# Mutating a nanobody against a DUF4160 protein

An aspartate stands out on this target, a negative charge on a helix among valines, alanines and phenylalanines. The target is a DUF4160 domain-containing protein from a Chloroflexota bacterium, and the binder is a nanobody. Every structure and outcome here is computed, with no assay behind it.

Target: MPVVLRTRGYVFRFRAIDRSEPPHVHVNGNGGSAKVWLRPVRVAQQRGYSGRRIEEIRRIVQAHSADFEAAWFSFFAR

Starting nanobody: QVQLVETGGGLVQPGGSLRLSCTASGFTFDVFFMTWYRQAPGKQRELVAVINTETDRTNYTDSVRGRFTISRDNTKNMVYLQMNSLKPEDTAVYYCNVIPSGSWGQGTQVTVSS

Co-folded model of the target and the binder:
């Protein structure tokens, strides 16, 4: 279950079970959790985050979207 | 301030080989993957190869699988791309990076021409 970014109290990672889904990243930390699609960047689900936290997460994922797609490629291609 | 320096490019005939090197320095964060990208004239930069820094597992885009090998030196901040059986379509500027990404370096030109 590779971690691809740690920043601002958040941890961004993939789950092996998600292989058949469209590219996305899981977020934990700062009292909540979220699932964020990468194509395009969109918060799919979340729990425990304020609207301000969700917008912060969306901006982080958008800023790192190429990295997250490359990491998805590394983890799930084959 | 992350710095990425690519070397090893050149002019080679189809079927030839080149070994690219990348020195990565200046990290203030954890590096989880090291990568090679390439950009041909008029095209978007595309991922070529990636290596997981914890497990050394690798992956490649289909067009280079079986011909290119990414590796790294565990004792140095270096990543390599061994390119064998080069084709004209491999002509591009090659860039290394890390995940989370640093600023792009200048890249190294690879030209495959008869």
């Amino acid at each position: 279950m590779p971690v691809v970014l740690r920043t601002r109290g958040y941890v961004f990672r993939f789950r092996a079970i998600d292989r058949s889904e469209p590219p996305h990243v899981h977020v934990n930390g700062n009292g909540g959790s979220a699932k964020v699609w990468l194509r395009p960047v969109r918060v799919a689900q979340q729990r425990g985050y304020s609207g301000r936290r969700i917008e912060e997460i969306r901006r982080i994922v958008q800023a790192h979207s190429a990295d997250f797609e490359a990491a998805w490629f590394s983890f799930f291609a084959r | 301030q992350v710095q990425l320096v690519e070397t090893g490019g050149g002019l080679v005939q189809p079927g030839g080989s080149l070994r690219l090197s990348c020195t990565a320095s200046g990290f203030t964060f954890d590096v989880f993957f090291m990568t090679w990208y390439r950009q041909a004239p008029g095209k978007q930069r595309e991922l070529v190869a990636v290596i997981n820094t914890e497990t050394d597992r690798t992956n490649y885009t289909d067009s280079v699988r079986g011909r290119f090998t990414i590796s790294r030196d565990n004792t140095k901040n270096m990543v390599y791309l061994q390119m064998n059986s080069l084709k004209p379509e491999d002509t591009a500027v090659y860039y290394c990076n890390v995940i989370p990404s640093g600023s792009w370096g200048q890249g190294t030109q690879v030209t495959v021409s008869s």

Numbering runs sequentially along each chain, without an antibody scheme, and residues are the binder's unless marked as the target's. Initially, the binding loops CDR1 and CDR3 span a strand (target Val4 and Leu5) and the helix carrying that aspartate, target Asp67. CDR2 sits farther along the helix, by target Phe73 and Ser74.

Design 1. Q: After D56G, how well is this nanobody predicted to bind? A: About as well as before. This CDR2 position makes no steady target contact as aspartate or glycine. The start remains the running best.

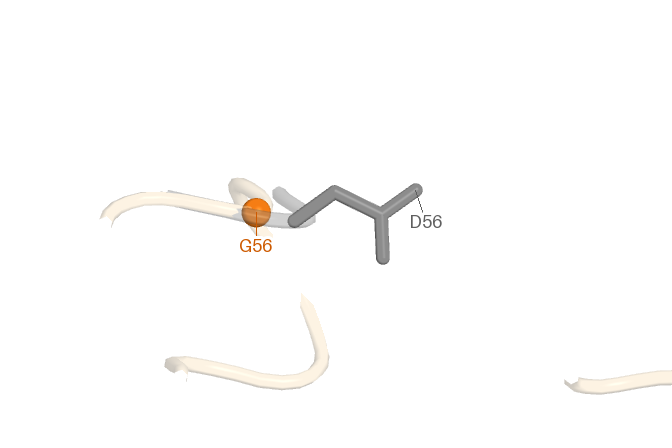
D56G, with no target residue near enough to draw; close-ups show old side chains in gray, new ones in orange and target residues in blue. Only one of the repeated predictions is pictured each time, with dashes for its possible hydrogen bonds; the text goes by what most predictions agree on, which may be fewer bonds.

Design 2. Q: Is predicted binding gained or reduced with F32A, N52A and P100G? A: Reduced. Phe32 covers target Val3, Val4 and Leu5, Pro100 rests on that same leucine, and Asn52 has no steady partner. The variant cannot be placed reliably, perhaps because it strips packing from the strand and offers nothing in return.

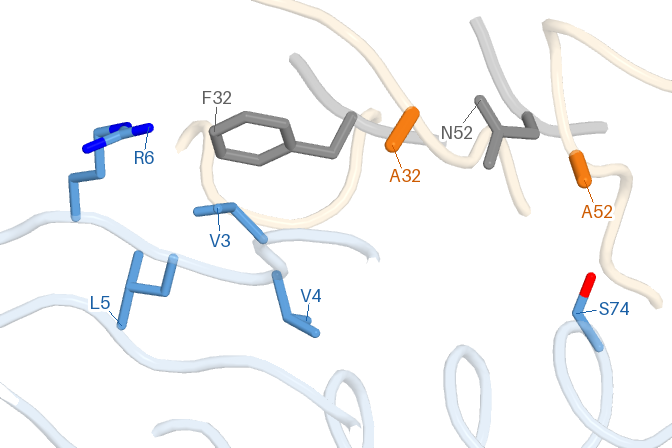
F32A and N52A, with target Val3, Val4, Leu5 and Ser74.

Design 3. Q: Do F32D and I99L cost us any predicted binding? A: Yes, it falls. Ile99 in CDR3 lies against target Asp67, Ala70 and Ala71, and the new contacts are uncertain. A charge replacing Phe32 beside the nonpolar strand is a plausible cause, though it is not tested alone.

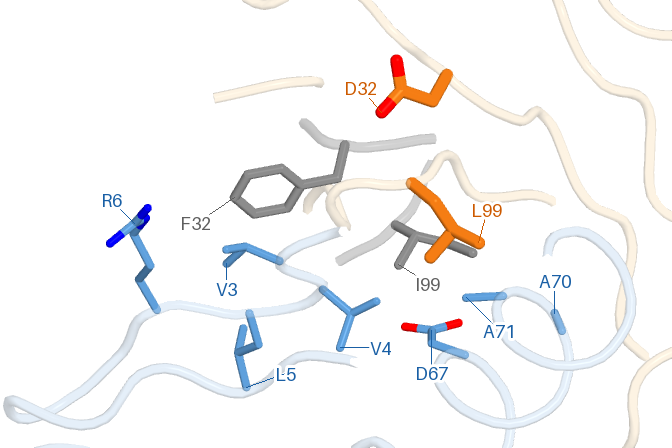
I99L and F32D, with target Val3, Val4, Leu5, Asp67 and Ala71.

Design 4. Q: True or false: the F33Y, D56G, I99L, P100G variant is predicted to bind less tightly than the running best. A: False; it is modelled to bind far more tightly. Leucine branches farther from the backbone than isoleucine, and Leu99 trades the helix alanines for target Val4, Leu5 and Phe68 while keeping target Asp67. Tyr33 retains the old ring's partners, target Val4, Ala71 and Ser74. Gly100 only grazes the target, and Gly56 stays clear. Ser101 loses its hydrogen bonds to target Asp67, but framework Tyr37 now bonds to that residue and to the backbone of target Ala66. Glycine's flexibility may help leucine settle in, though no mutation can take sole credit. All four carry forward.

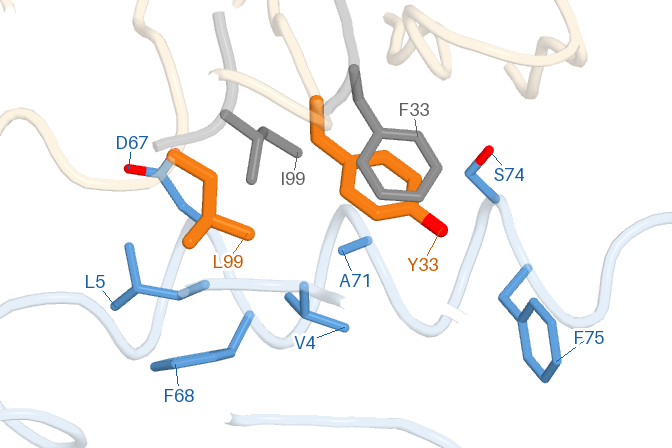
F33Y and I99L, with target Val4, Leu5, Asp67, Phe68 and Ala71.

Design 5. Q: Would you keep the F32D, R57T, L99N variant or drop it? A: Drop it; predicted binding suffers badly, and no dependable pose emerges. Polar groups replace Phe32 and Leu99, which probably suits the greasy patch around target Val4 poorly. Arg57 in CDR2, which hydrogen-bonds to the backbone of target Phe75, is also gone.

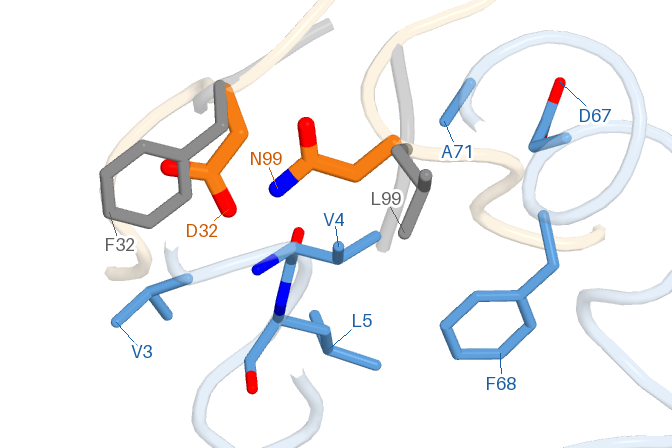
L99N and F32D laid onto the earlier pose, with target Val3, Val4, Leu5 and Phe68.

Design 6. Q: After Y33L, V50L, L99M and G100K, how well is the nanobody expected to bind? A: Far less well. The ring at 33 disappears, Val50 grows where it meets target Ala70 and Ser74, Leu99 loses its branch, and lysine replaces a glycine beside target Leu5 and His64. Poor shape matching is plausible, but the pose is too uncertain to tell.

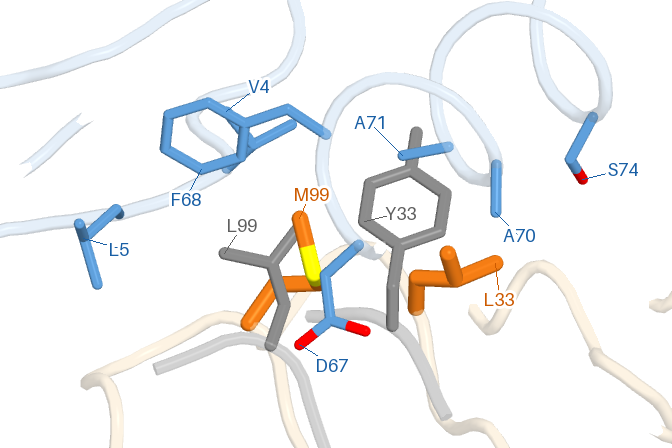
L99M and Y33L, with target Val4, Leu5, Phe68 and Ala71.

Design 7. Q: Is binding gained or reduced with Y33M, N52T, L99R and G100T? A: Greatly reduced, by prediction, with no settled interface. Asn52 only brushes target Ser74, so suspicion falls more on losing the flat ring at 33, putting a charge in Leu99's largely nonpolar seat, and stiffening the loop at 100.

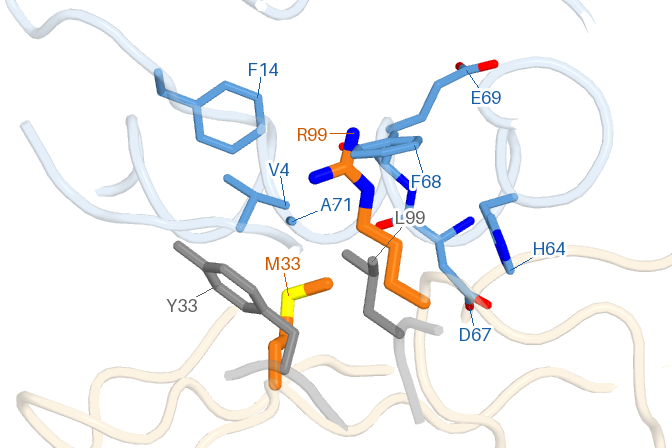
L99R and Y33M laid onto the earlier pose, with target Val4, Phe14, Asp67 and Phe68.

Design 8. Q: Do Y33A, V50S and G102Y cost us anything? A: Yes, much predicted binding is lost. Tyr33 and Val50, both pressed against the target helix, shrink, while a bulky ring replaces Gly102 near target His64. Gaps or crowding could be responsible, but there is no trustworthy pose to check.

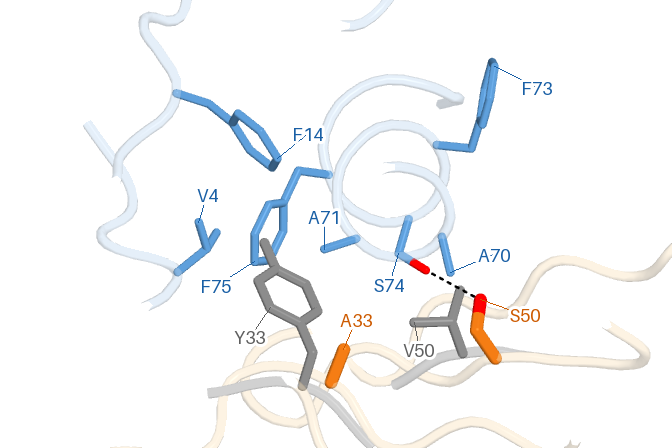
Y33A and V50S, with target Val4, Ala70, Ala71 and Ser74.

Design 9. Q: True or false: Y33F, R57K, G100D and G102S together weaken predicted binding. A: True, and by a lot. Position 33 stays aromatic and 57 stays positive, but CDR3 loses both glycines near target His64. The loop may need their small size or flexibility, although the variant's placement is unresolved.

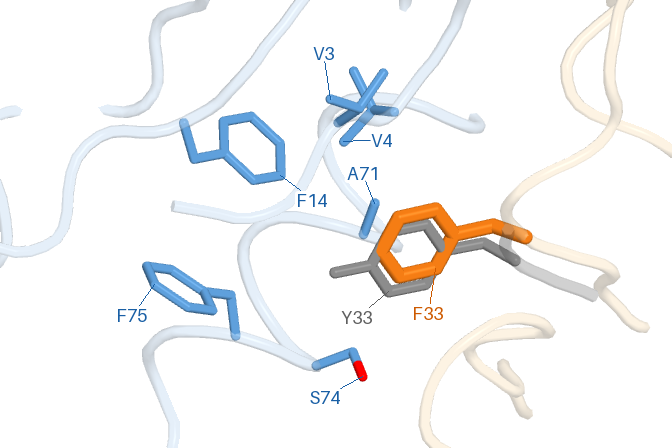
Y33F, with target Val4, Phe14, Ala71 and Ser74.

Design 10. Q: Would you keep or drop the Y33F, N52D, R57M, G102S variant? A: Drop it; modelled binding falls steeply. Methionine cannot supply arginine's side-chain hydrogen bond to target Phe75, Asp52 adds charge near target Ser74, and Gly102 is again replaced. With no reliable new contacts, the cause stays open.

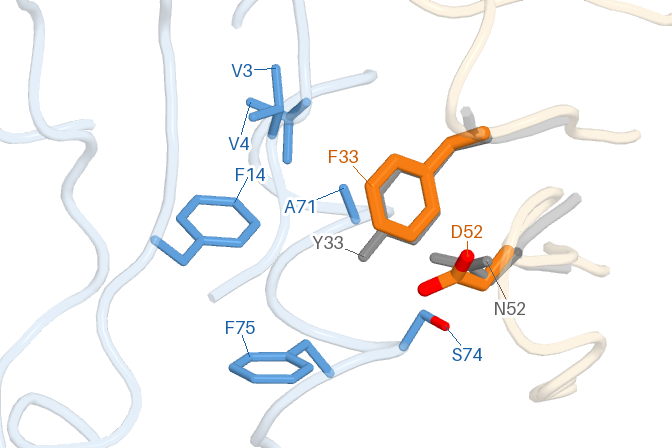
Y33F and N52D, with target Val4, Ala71, Ser74 and Phe75.

Design 11. Q: After N52T, N59L, L99R and G100W, how does predicted binding fare? A: Far worse. Asn59 in CDR2 hydrogen-bonds to the backbone of target Phe73, which a leucine side chain cannot do. Arginine and tryptophan probably also crowd CDR3 near target Leu5, though the complex cannot be modelled with confidence.

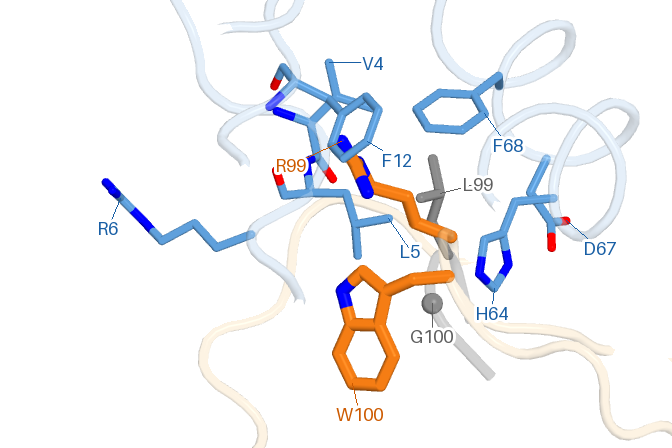
L99R and G100W laid onto the earlier pose, with target Val4, Leu5, His64 and Phe68.

Design 12. Q: Is predicted binding gained or reduced with S101N? A: Reduced. Ser101 in CDR3 skims target His64, whereas Asn101 hydrogen-bonds to it through its own backbone. Meanwhile, target Ser74 loses contact with Tyr33 and gains it with Asn59. These contacts do not readily explain the decline, and an added hydrogen bond evidently guarantees nothing.

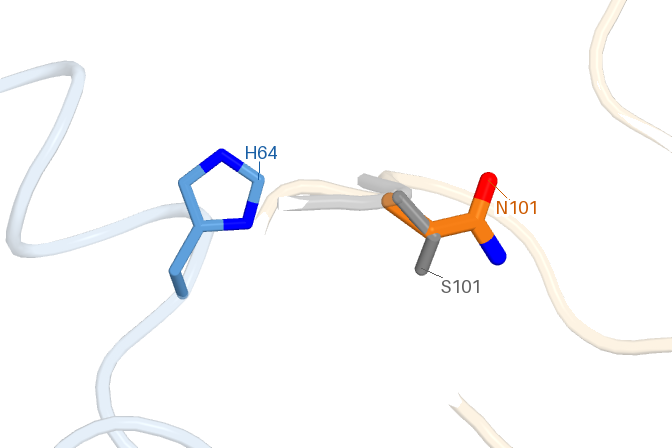
S101N, with target His64.

Design 13. Q: Do F32N, Y33F and R57G cost us anything? A: No, predicted binding improves, and the pose shifts. Asn32 exchanges the ring's packing on target Val3 and Val4 for contact with target Pro2 and a hydrogen bond to the backbone of target Val3. Phe33, lacking the hydroxyl, sits in a nonpolar pocket of target Pro2, Val4, Phe14, Ala71 and Phe75. Gly57 gives up arginine's hydrogen bond, but Asn52 now leans on target Phe75. In the framework, Tyr37 leaves target Ala66 to press on target Asp67. Removing the long arginine may allow the shift, but the effects cannot be separated. All three join the running best.

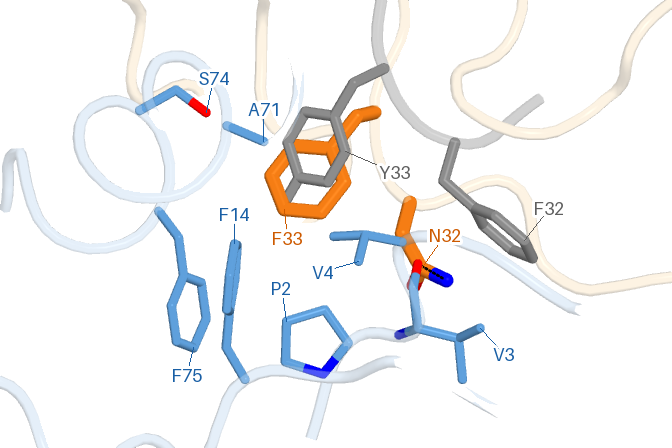
Y33F and F32N, with target Pro2, Val3, Val4, Phe14 and Phe75.

Design 14. Q: True or false: the T55E, G57H, G100V variant is expected to bind less tightly than the running best. A: True, far less tightly. Thr55 and Gly57 lightly touch the helix end around target Ser74, and Gly100 grazes target Val4 and Leu5. Every replacement is larger, so crowding is a reasonable guess, with no firm pose to confirm it.

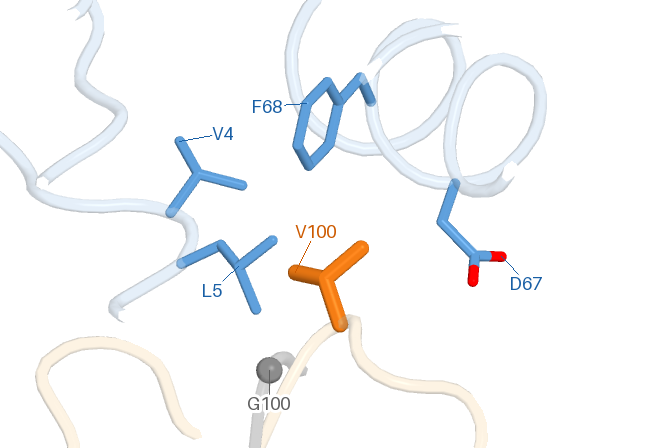
G100V, with target Val4, Leu5, Asp67 and Phe68.

Design 15. Q: Would you keep the N52A variant or drop it? A: Keep it; predicted binding improves. Asn52 contacts target Phe75, while Ala52 meets both that ring and target Ser74, and Thr55 now rests on the ring too. A methyl group probably fits this aromatic surface better than a polar amide. In design 2, this mutation comes with others and on a different background; here it earns the credit alone and carries forward.

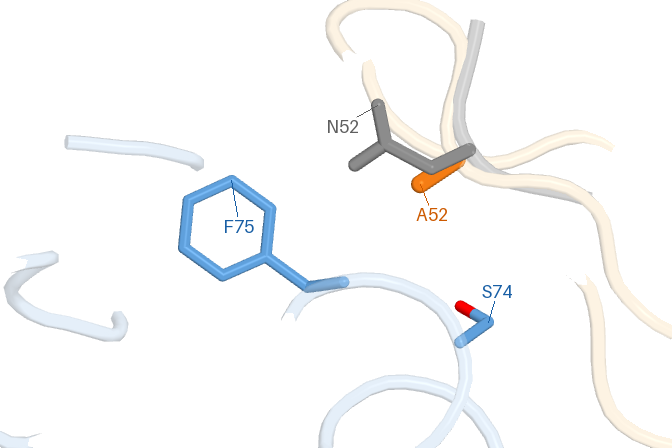
N52A, with target Ser74 and Phe75.

Design 16. Q: After F29D and T53V, how well is the nanobody predicted to bind? A: Better than before. Phe29 in CDR1 hardly reaches target Arg6, whereas the negative Asp29 forms a salt bridge with it. Position 53 has no steady target contact either way, so the charge pair is the likelier cause, though it is not isolated. Both mutations are kept.

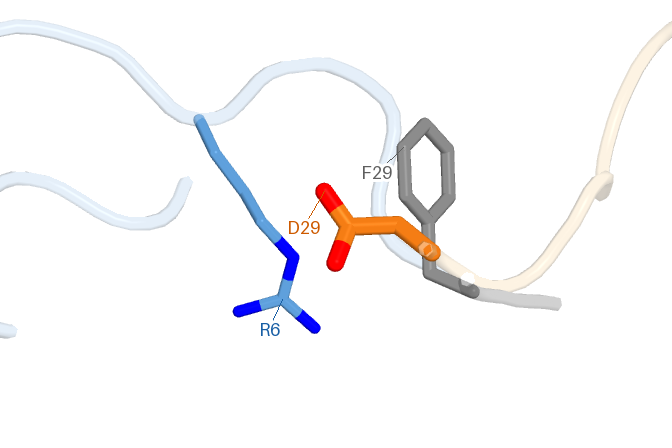
F29D, with target Arg6.

Design 16 is the overall best, predicted to bind far better than the start. It carries F29D, F32N, N52A, T53V, D56G, R57G, I99L and P100G, with position 33 back at phenylalanine.

Final nanobody: QVQLVETGGGLVQPGGSLRLSCTASGFTDDVNFMTWYRQAPGKQRELVAVIAVETGGTNYTDSVRGRFTISRDNTKNMVYLQMNSLKPEDTAVYYCNVLGSGSWGQGTQVTVSS

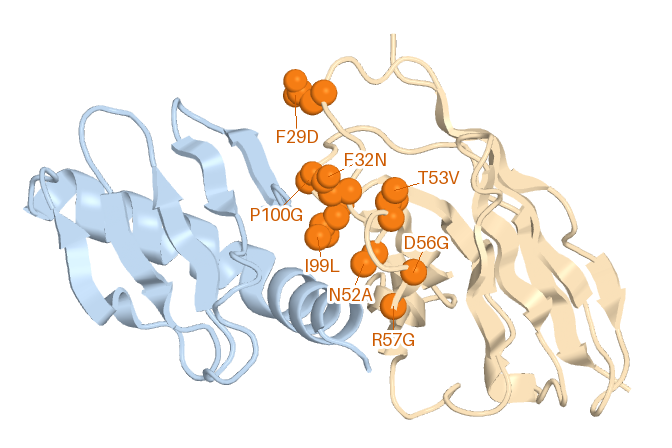
The final complex, with the target pale blue, the binder pale orange and side chains that differ from the start as orange spheres.

So what does this target want? The predictions favor a nonpolar core: an aromatic ring at 33 among target Val4, Phe14 and Phe75, leucine at 99 against target Val4, valine at 50 on the helix, and a small alanine at 52 beside target Phe75. Around that core they favor matched polar partners: Asp29 for target Arg6, Asn32 for the backbone of target Val3, Tyr37 for target Asp67, and Thr55 for the backbone of target Phe75. Glycines at 57, 100 and 102 appear to leave useful room.

The predictions disfavor asparagine at 101. They also count against aspartate at 32, nonaromatic residues at 33, polar or charged residues at 99, and bulk at 100 or 102, though these warnings come from combined mutations and are less certain individually.